# Fitting a nanobody to a YpoC-like domain

A phenylalanine sits on a loop of the target, a YpoC-like domain-containing protein from Bacillaceae, right beside an isoleucine. Nearby helices add leucines and several acidic side chains, giving a nanobody both oily and charged surfaces to meet. All structures and binding effects described here come from computation rather than experiment.

Target sequence: MDNDKIISDITEKWNARKEHLTSLFRNRDKSAVKVPMDEAIDAFLTFLFVMNGKRRPDKEIFQDDLIGLEYKPINLDERLSFILKKPNQYHSFVQLNELYLELLKLYAKMKIRKYKK

Starting nanobody: QVQLVESGGGLVQPGGSLRLSCAASGFSIAGKSMIWVRQAPGKGPEWIAYIGAKGSTIRDDSTKGRFTISRDNAKNTLYLQMTSLKPEDTALYYCARFSLTGPNLSYRGPGTQVTVSS

In silico complex, binder last:
């Protein structure tokens, strides 16, 4: 499957999940937050590897799996560890949204460079 | 073969201190994200301290700064310094590689028991 198509699908799903999660947090429904957050974190990791042209590991992903990735958010392992500790906390959702925005900006920058070369 | 072996646990009175060690073999802990996790009887695992690939640390707020993670790359050993221990700290403590996909337990040791009791 085309990497740009995969990333477009992830982005569309994130926009829908972001609206859904916002509603769940507004209504203080923390029991319903974990599954959408876990799915969004998993999709974020797929986005990360795919945009870098790398195969995502099938099982666990560790810090050294990130070493070869040219385009990634700053302090990603530390920021994800915080989100994974408390995925039902609103602040974790805010942090995840920031990670998605940063990755989208990096993706746009990467495509401009690739197009000009 | 990858192995993590914890030590330094034991029986200690409230207010006491312990230093736990996690000796790694079969891989280098240098440049890896590592975590200390505890599991009390009948409860799920709870991570309590994290050290990132570049050496930054994150502590769980529930320990109120009483626990400090560190490592010695030359000895390939991870440490947890525990102070002001309380009965609620009683648990099996183990180290693991931190996984970005959680759960964080595929690279873990068998653990060392910490018991805090009068």
């Amino acid at each position: 499957m085309d990497n740009d198509k995969i990333i477009s699908d992830i982005t569309e799903k994130w926009n829908a999940r972001k609206e859904h999660l916002t509603s769940l947090f507004r209504n203080r429904d923390k029991s319903a937050v974990k599954v959408p957050m876990d799915e969004a974190i998993d999709a974020f990791l797929t986005f990360l590897f795919v945009m870098n042209g790398k195969r995502r590991p099938d099982k666990e992903i560790f810090q050294d799996d990130l070493i070869g990735l040219e385009y990634k958010p700053i302090n990603l392992d530390e920021r994800l560890s915080f989100i994974l500790k408390k995925p039902n906390q609103y602040h974790s959702f805010v942090q995840l949204n920031e990670l998605y925005l940063e990755l989208l900006k990096l993706y746009a920058k990467m495509k401009i460079r690739k197009y000009k070369k | 073969q990858v192995q993590l072996v914890e030590s330094g646990g034991g029986l200690v009175q409230p207010g006491g201190s312990l230093r736990l060690s996690c000796a790694a073999s079969g891989f280098s802990i240098a440049g890896k994200s590592m975590i200390w996790v505890r599991q009390a009887p009948g409860k799920g695992p709870e991570w309590i301290a994290y050290i990132g690939a570049k050496g930054s640390t994150i502590r769980d707020d529930s320990t109120k700064g009483r626990f400090t993670i560190s490592r010695d790359n030359a000895k390939n050993t991870l440490y947890l310094q525990m102070t002001s221990l309380k009965p609620e700290d009683t648990a099996l403590y183990y180290c693991a590689r931190f996984s970005l996909t959680g759960p964080n337990l595929s690279y873990r040791g068998p653990g060392t028991q910490v018991t805090v009791s009068s």

Numbering runs sequentially along each chain, without an antibody scheme. Mutations are always in the nanobody, and each variant is built from and compared with the working design, the best so far.

## CDR3 beside the target loop

What does L105S+S106D do, given that L105 grazes target E60 and S106 hydrogen-bonds to it?

Prediction: The pair is neutral and is not kept. S105 still grazes target E60, while D106 puts a negative charge near it. That might be expected to repel, but no net penalty shows.

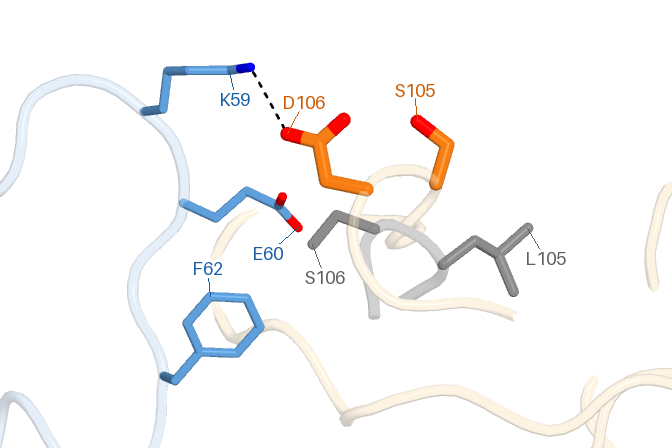
L105S+S106D near target K59, E60 and F62, with old side chains gray, new ones orange and target residues blue. Only one of the repeated predictions is pictured each time, with dashes for its possible hydrogen bonds; a bond that most other predictions lack is treated as absent in the text.

## CDR2 against the helices

Binder Y50 rests on target S81. What happens when Y50F removes its hydroxyl?

Prediction: The variant ranks higher and becomes the working design. F50 lies against target D77, E78 and S81, and CDR3 gains contacts with target E60, L76 and D77. The plainer ring may let the nanobody settle closer.

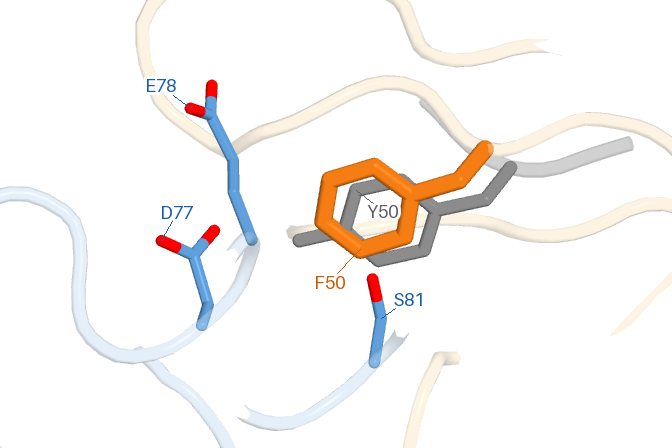
Y50F with target D77, E78 and S81.

Binder A53 touches target Q63. How does the longer, acidic A53E fare?

Prediction: It is expected to hurt, so alanine stays. E53 hydrogen-bonds to target Q63, as binder G31 and S33 now do. These added bonds do not explain the loss, though nearby target D77 may disfavor another acid.

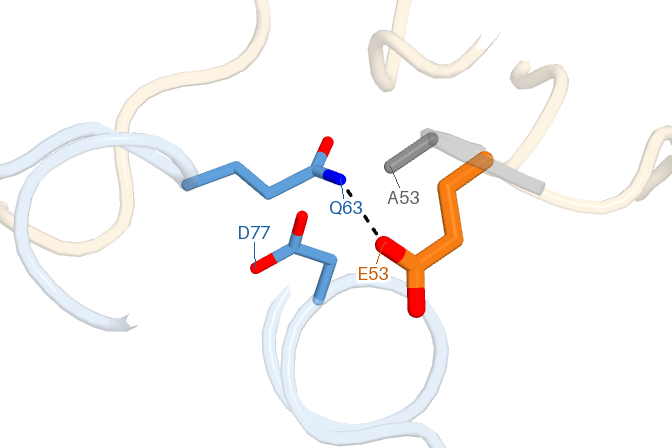
A53E with target Q63 and D77.

## CDR3 in the hydrophobic patch

Binder L100 nestles among target I61, F62, L76 and L80, with a backbone-to-backbone hydrogen bond to I61. What follows from L100K?

Prediction: A large loss, with no reliable bound arrangement. Burying a charge among these oily side chains is probably too costly.

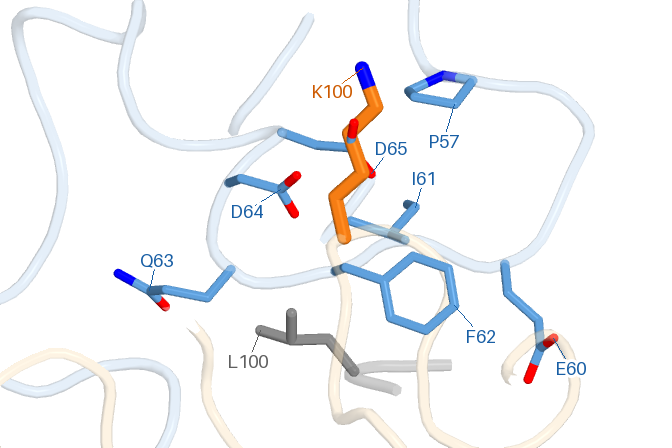
L100K laid onto the earlier design's pose, near target I61 and F62.

What if L100Y offers that same patch an aromatic ring in place of leucine?

Prediction: The ranking barely moves, and leucine remains. Y100 keeps the backbone bond and contacts target L45, I61, F62, L66, D77 and L80. The patch apparently accepts a larger, mostly nonpolar group.

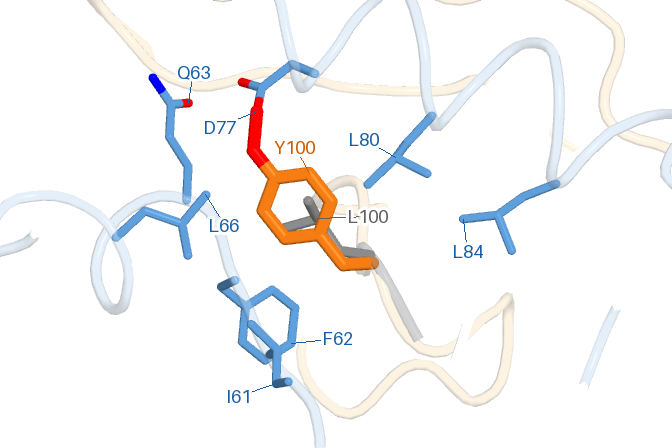
L100Y among target I61, F62, L66 and L80.

## The acidic rim

Binder S56 hydrogen-bonds to target E78, while R97 lies against target F62 and forms a salt bridge with target D64. Where does S56R+R97N land?

Prediction: It ranks far lower, and the complex cannot be modelled with confidence. Asparagine cannot replace the salt bridge, a plausible cause, although this variant does not separate the mutations.

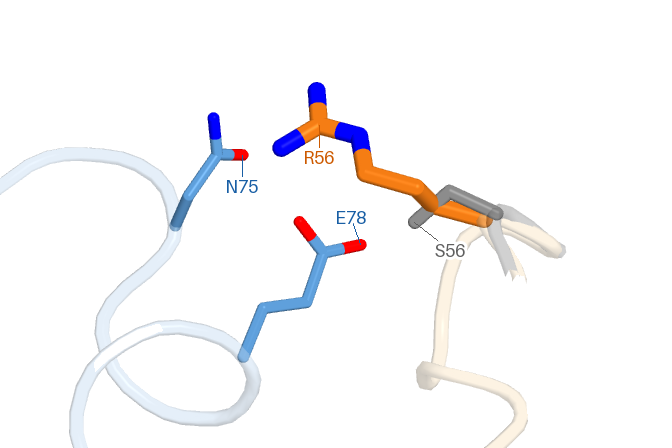
S56R laid onto the earlier design's pose, beside target N75 and E78.

S33Y+N104K replaces a serine hydrogen-bonded to target D77 and an asparagine that skims target E60. What is the effect?

Prediction: Binding is predicted to weaken sharply, and no convincing pose emerges. Tyrosine may crowd the serine's space, but the lysine could also contribute.

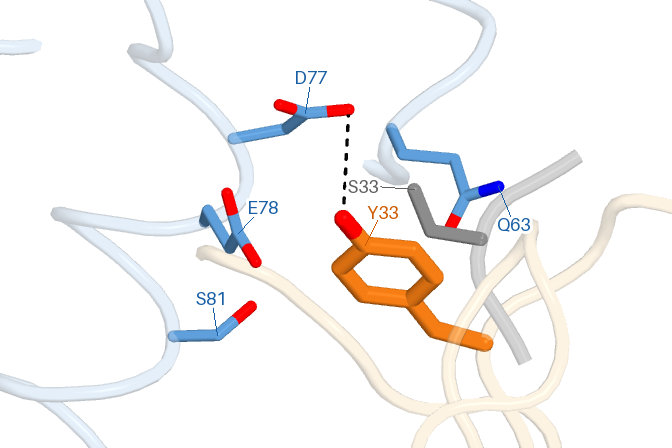
S33Y with target Q63, D77, E78 and S81.

## CDR3 along the target backbone

Binder T101 touches target I61 and hydrogen-bonds to its backbone. What comes of T101W?

Prediction: The mutation is strongly deleterious, leaving the nanobody's placement uncertain. A rigid indole probably cannot fit while preserving the threonine's bond.

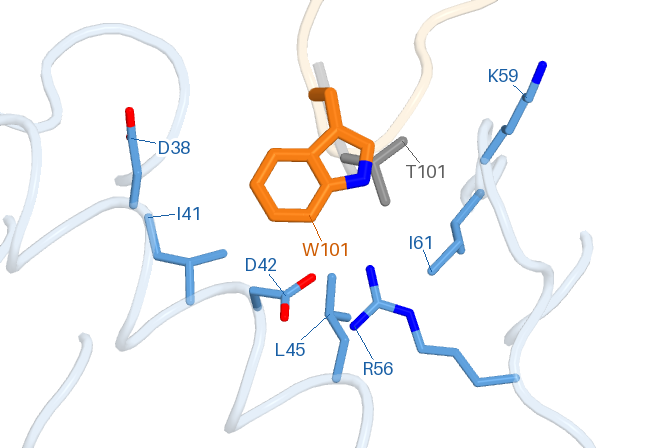
T101W near target I41, L45 and I61.

And S99H+T101W, which also replaces a serine lying against target E60 and F62?

Prediction: This too ranks far lower, without a dependable pose. Since T101W alone brings a large predicted loss, little can be learned about the histidine.

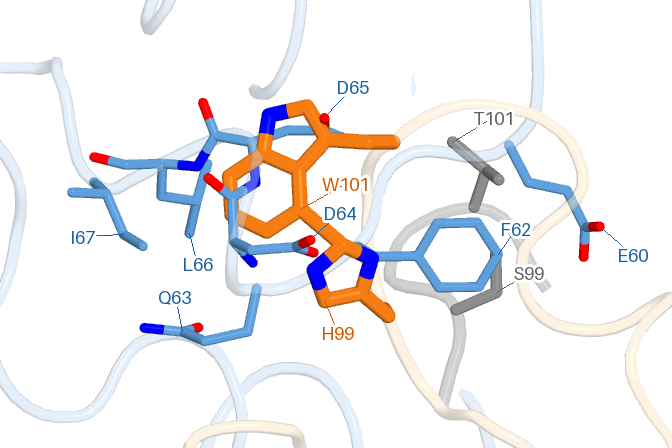
S99H+T101W laid onto the earlier design's pose, near target E60 and F62.

How does T101Q compare, putting a flexible amide where threonine meets target I61?

Prediction: A gain, and Q101 joins the working design. It keeps the bond to the target I61 backbone and reaches target L45. Binder S99 also bonds to that backbone and L100 picks up target L45, while S106 loses a backbone bond to target E60. Glutamine seems to add reach without tryptophan's bulk.

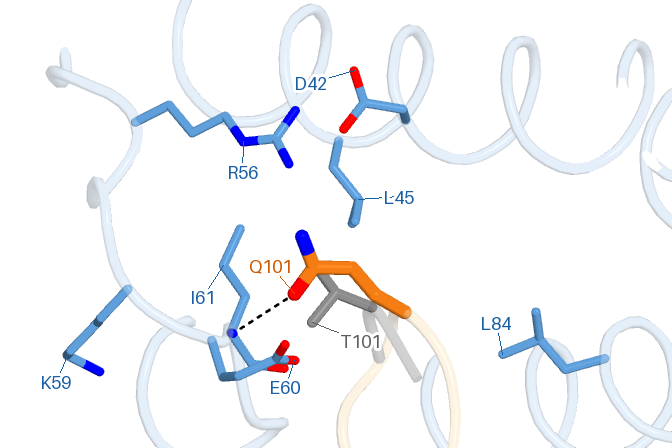
T101Q with target L45, E60 and I61.

## The nonpolar contacts

Binder F98 sits against target D77, S81 and L84. What does enlarging its ring with F98W do?

Prediction: It is expected to hurt badly, and no trustworthy complex results. The space along this helix may be too tight for a fused ring.

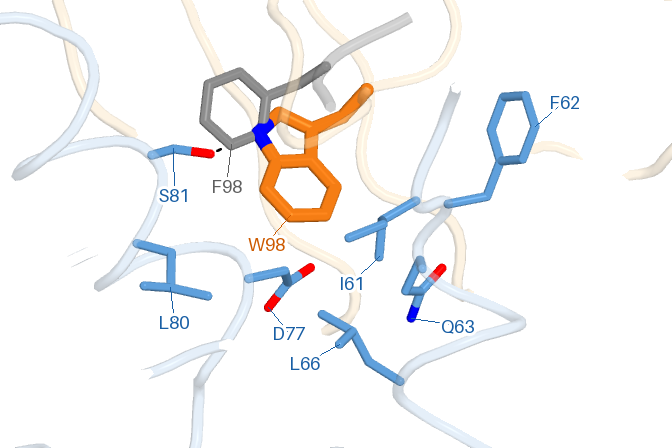
F98W near target D77, L80 and S81.

Binder Y107 leans on target F62. Does Y107F change anything?

Prediction: It is neutral, so tyrosine stays. F107 still meets target F62, suggesting that the ring supplies this contact. Binder S99 loses its bond to the target I61 backbone at no evident cost.

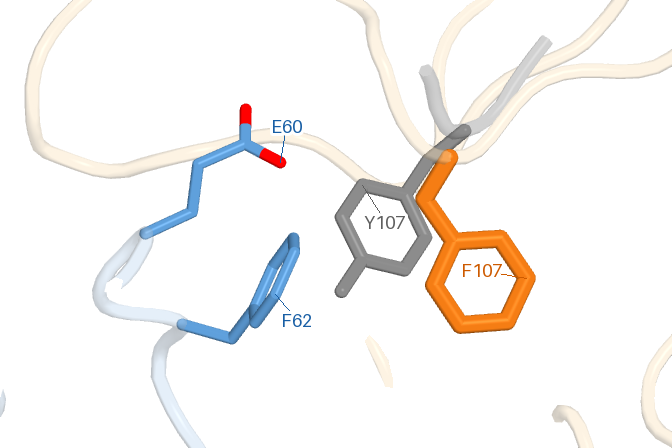
Y107F beside target E60 and F62.

With Q101 present, binder L100 contacts target L45, I61, F62, L66, L76, D77 and L80 and retains its backbone bond. How does L100K fare in this setting?

Prediction: Again a large loss, with the binding geometry unresolved. Target D77 is close, but apparently cannot compensate for a charge in such greasy surroundings.

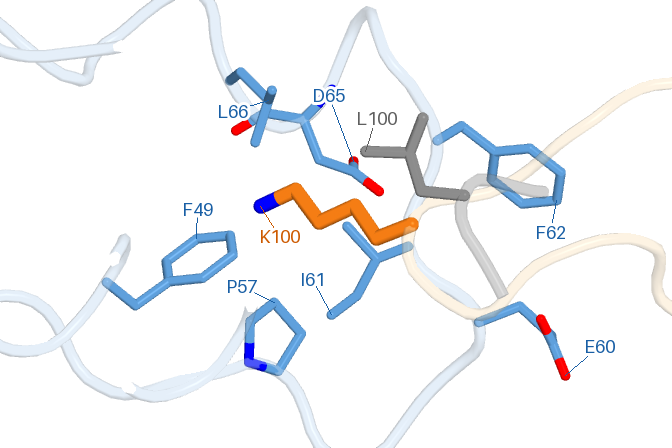
L100K laid onto the earlier design's pose, near target I61, F62 and L66.

Binder F50 spans target D77, E78 and S81. What if F50N gives these polar residues a polar partner?

Prediction: The variant ranks far lower and has no well-defined pose. Polar residues also expose carbon surfaces, which a broad ring probably covers better than a short amide.

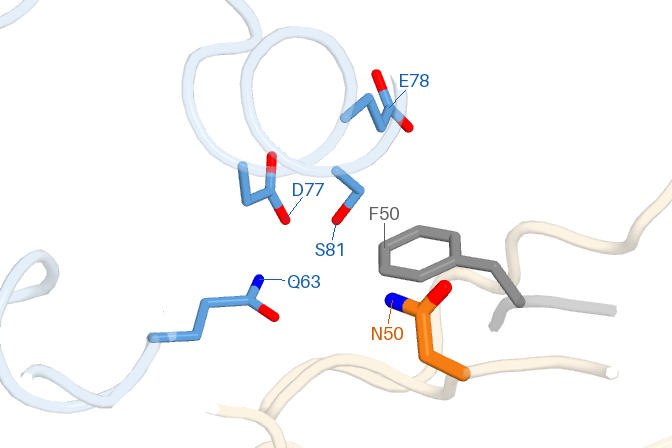
F50N with target D77, E78 and S81.

F98W+S99F alters both the ring on target D77, S81 and L84 and the serine against target E60, I61 and F62. What do they do together?

Prediction: They are strongly deleterious, and the nanobody cannot be placed reliably. Crowding is plausible, but F98W alone could account for the result.

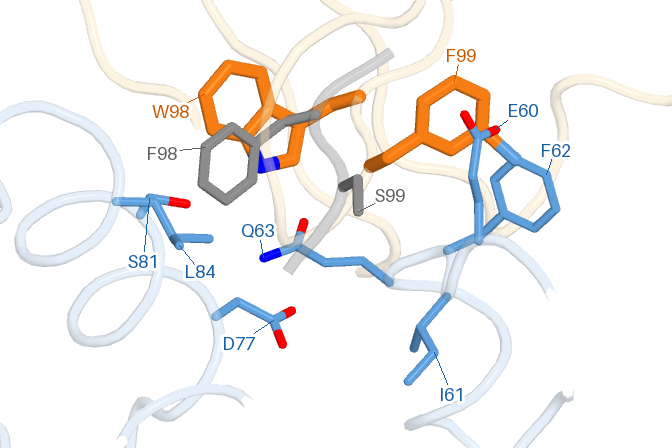
F98W+S99F near target E60, F62, S81 and L84.

## Polar contacts and their neighbors

S33N+R97K keeps a polar residue where serine bonds to target D77, and a positive one where arginine meets target F62 and D64. How does it rank?

Prediction: Far lower, with no credible pose to inspect. Exact length and shape may matter at either position or both.

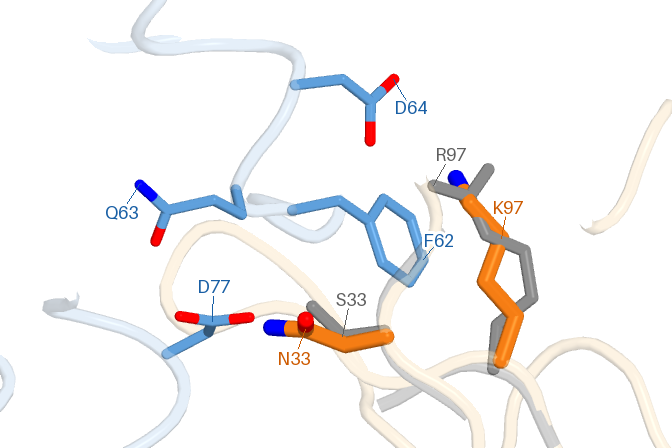
S33N+R97K laid onto the earlier design's pose, near target F62, D64 and D77.

Binder K54 brushes target N75, and S56 hydrogen-bonds to target E78. What about K54T+S56R?

Prediction: No appreciable change, and the pair is set aside. T54 lightly touches target N75 and E78, while binder R56 forms a salt bridge with that glutamate, perhaps too exposed to add much. Tolerance of arginine here points toward R97N in the earlier S56R+R97N loss.

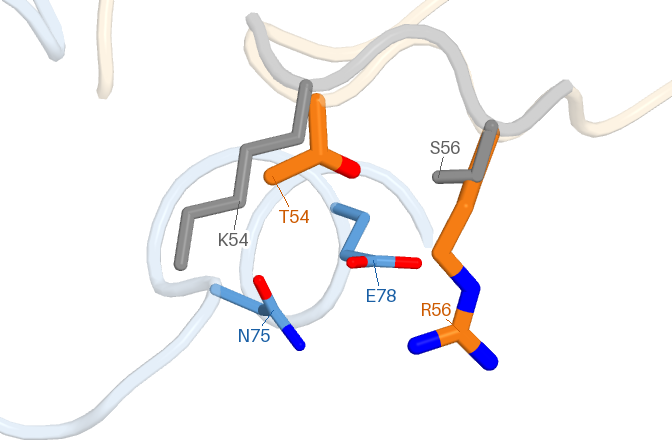
K54T+S56R with target N75 and E78.

Binder S99 lies against target E60 and F62 and bonds to the backbone between them. What does S99L do alone?

Prediction: It is predicted to weaken binding greatly, leaving the pose in doubt. Leucine lacks the hydroxyl, but Y107F lost that bond harmlessly, so bulk seems the likelier problem.

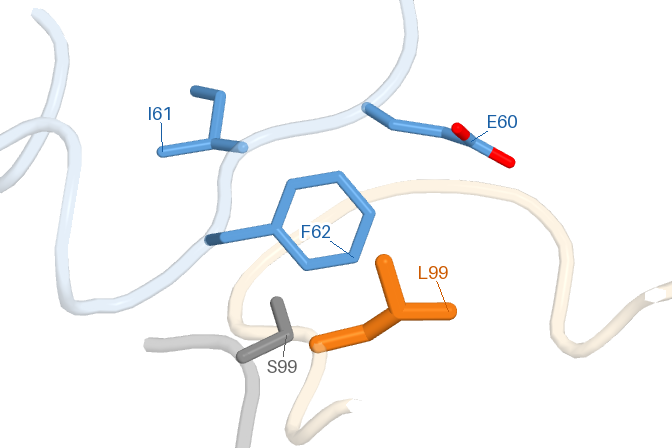
S99L with target E60, I61 and F62.

S56K+I58L changes the serine bonded to target E78 and an isoleucine that scarcely reaches target E78 and S81. What is the result?

Prediction: The pair is expected to help and enters the working design. Binder K56 lies along target E78, and L58 rests on target S81. Better packing or complementary charge could be responsible, and neither mutation can be credited alone.

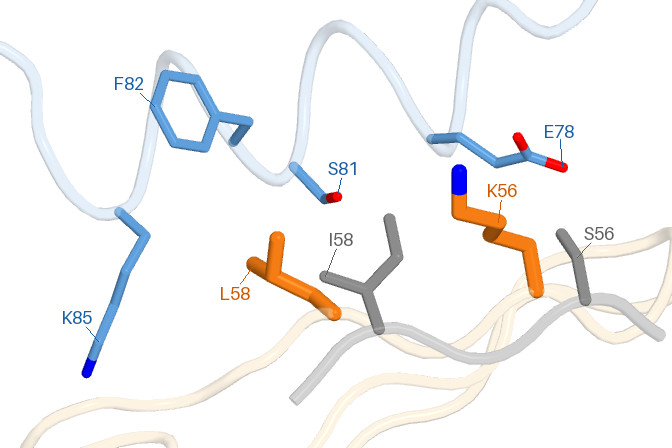
S56K+I58L near target E78, S81, F82 and K85.

## The whole interface

The best design carries Y50F+S56K+I58L+T101Q. It ranks far higher than the start, and its interface is predicted with moderate confidence.

Final nanobody: QVQLVESGGGLVQPGGSLRLSCAASGFSIAGKSMIWVRQAPGKGPEWIAFIGAKGKTLRDDSTKGRFTISRDNAKNTLYLQMTSLKPEDTALYYCARFSLQGPNLSYRGPGTQVTVSS

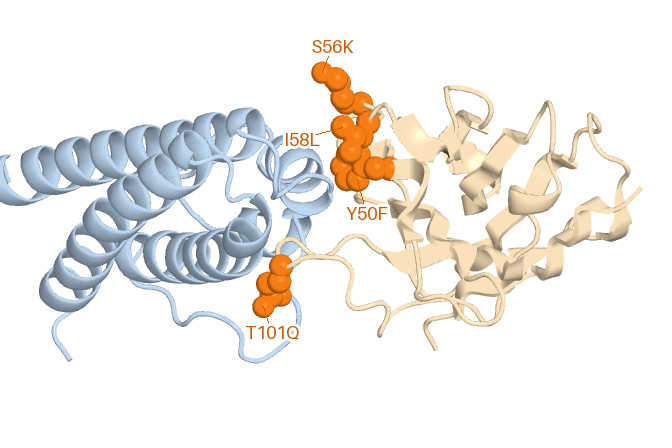
The final complex, with the target pale blue, the binder pale orange and side chains that differ from the start as orange spheres.

The predictions favor a CDR3 that follows the target's I61 backbone and fills the neighboring hydrophobic patch. Binder position 100 takes leucine or tyrosine, but not lysine. Around it, the preferences are phenylalanine over tryptophan at 98, small serine over leucine at 99, and glutamine at 101, where tryptophan fares badly.

Against the helix bearing target D77, E78 and S81, they favor phenylalanine at binder position 50, with K56 and L58 as a pair. Asparagine at 50 and glutamate at 53 are best avoided. Binder S33 and R97, which meet target D77 and D64 respectively, look worth keeping, though each was changed only alongside another mutation. Overall, the predictions favor snug packing and hydrogen bonds to the target's loop backbone, with no buried charge and no extra bulk at 98 or 99.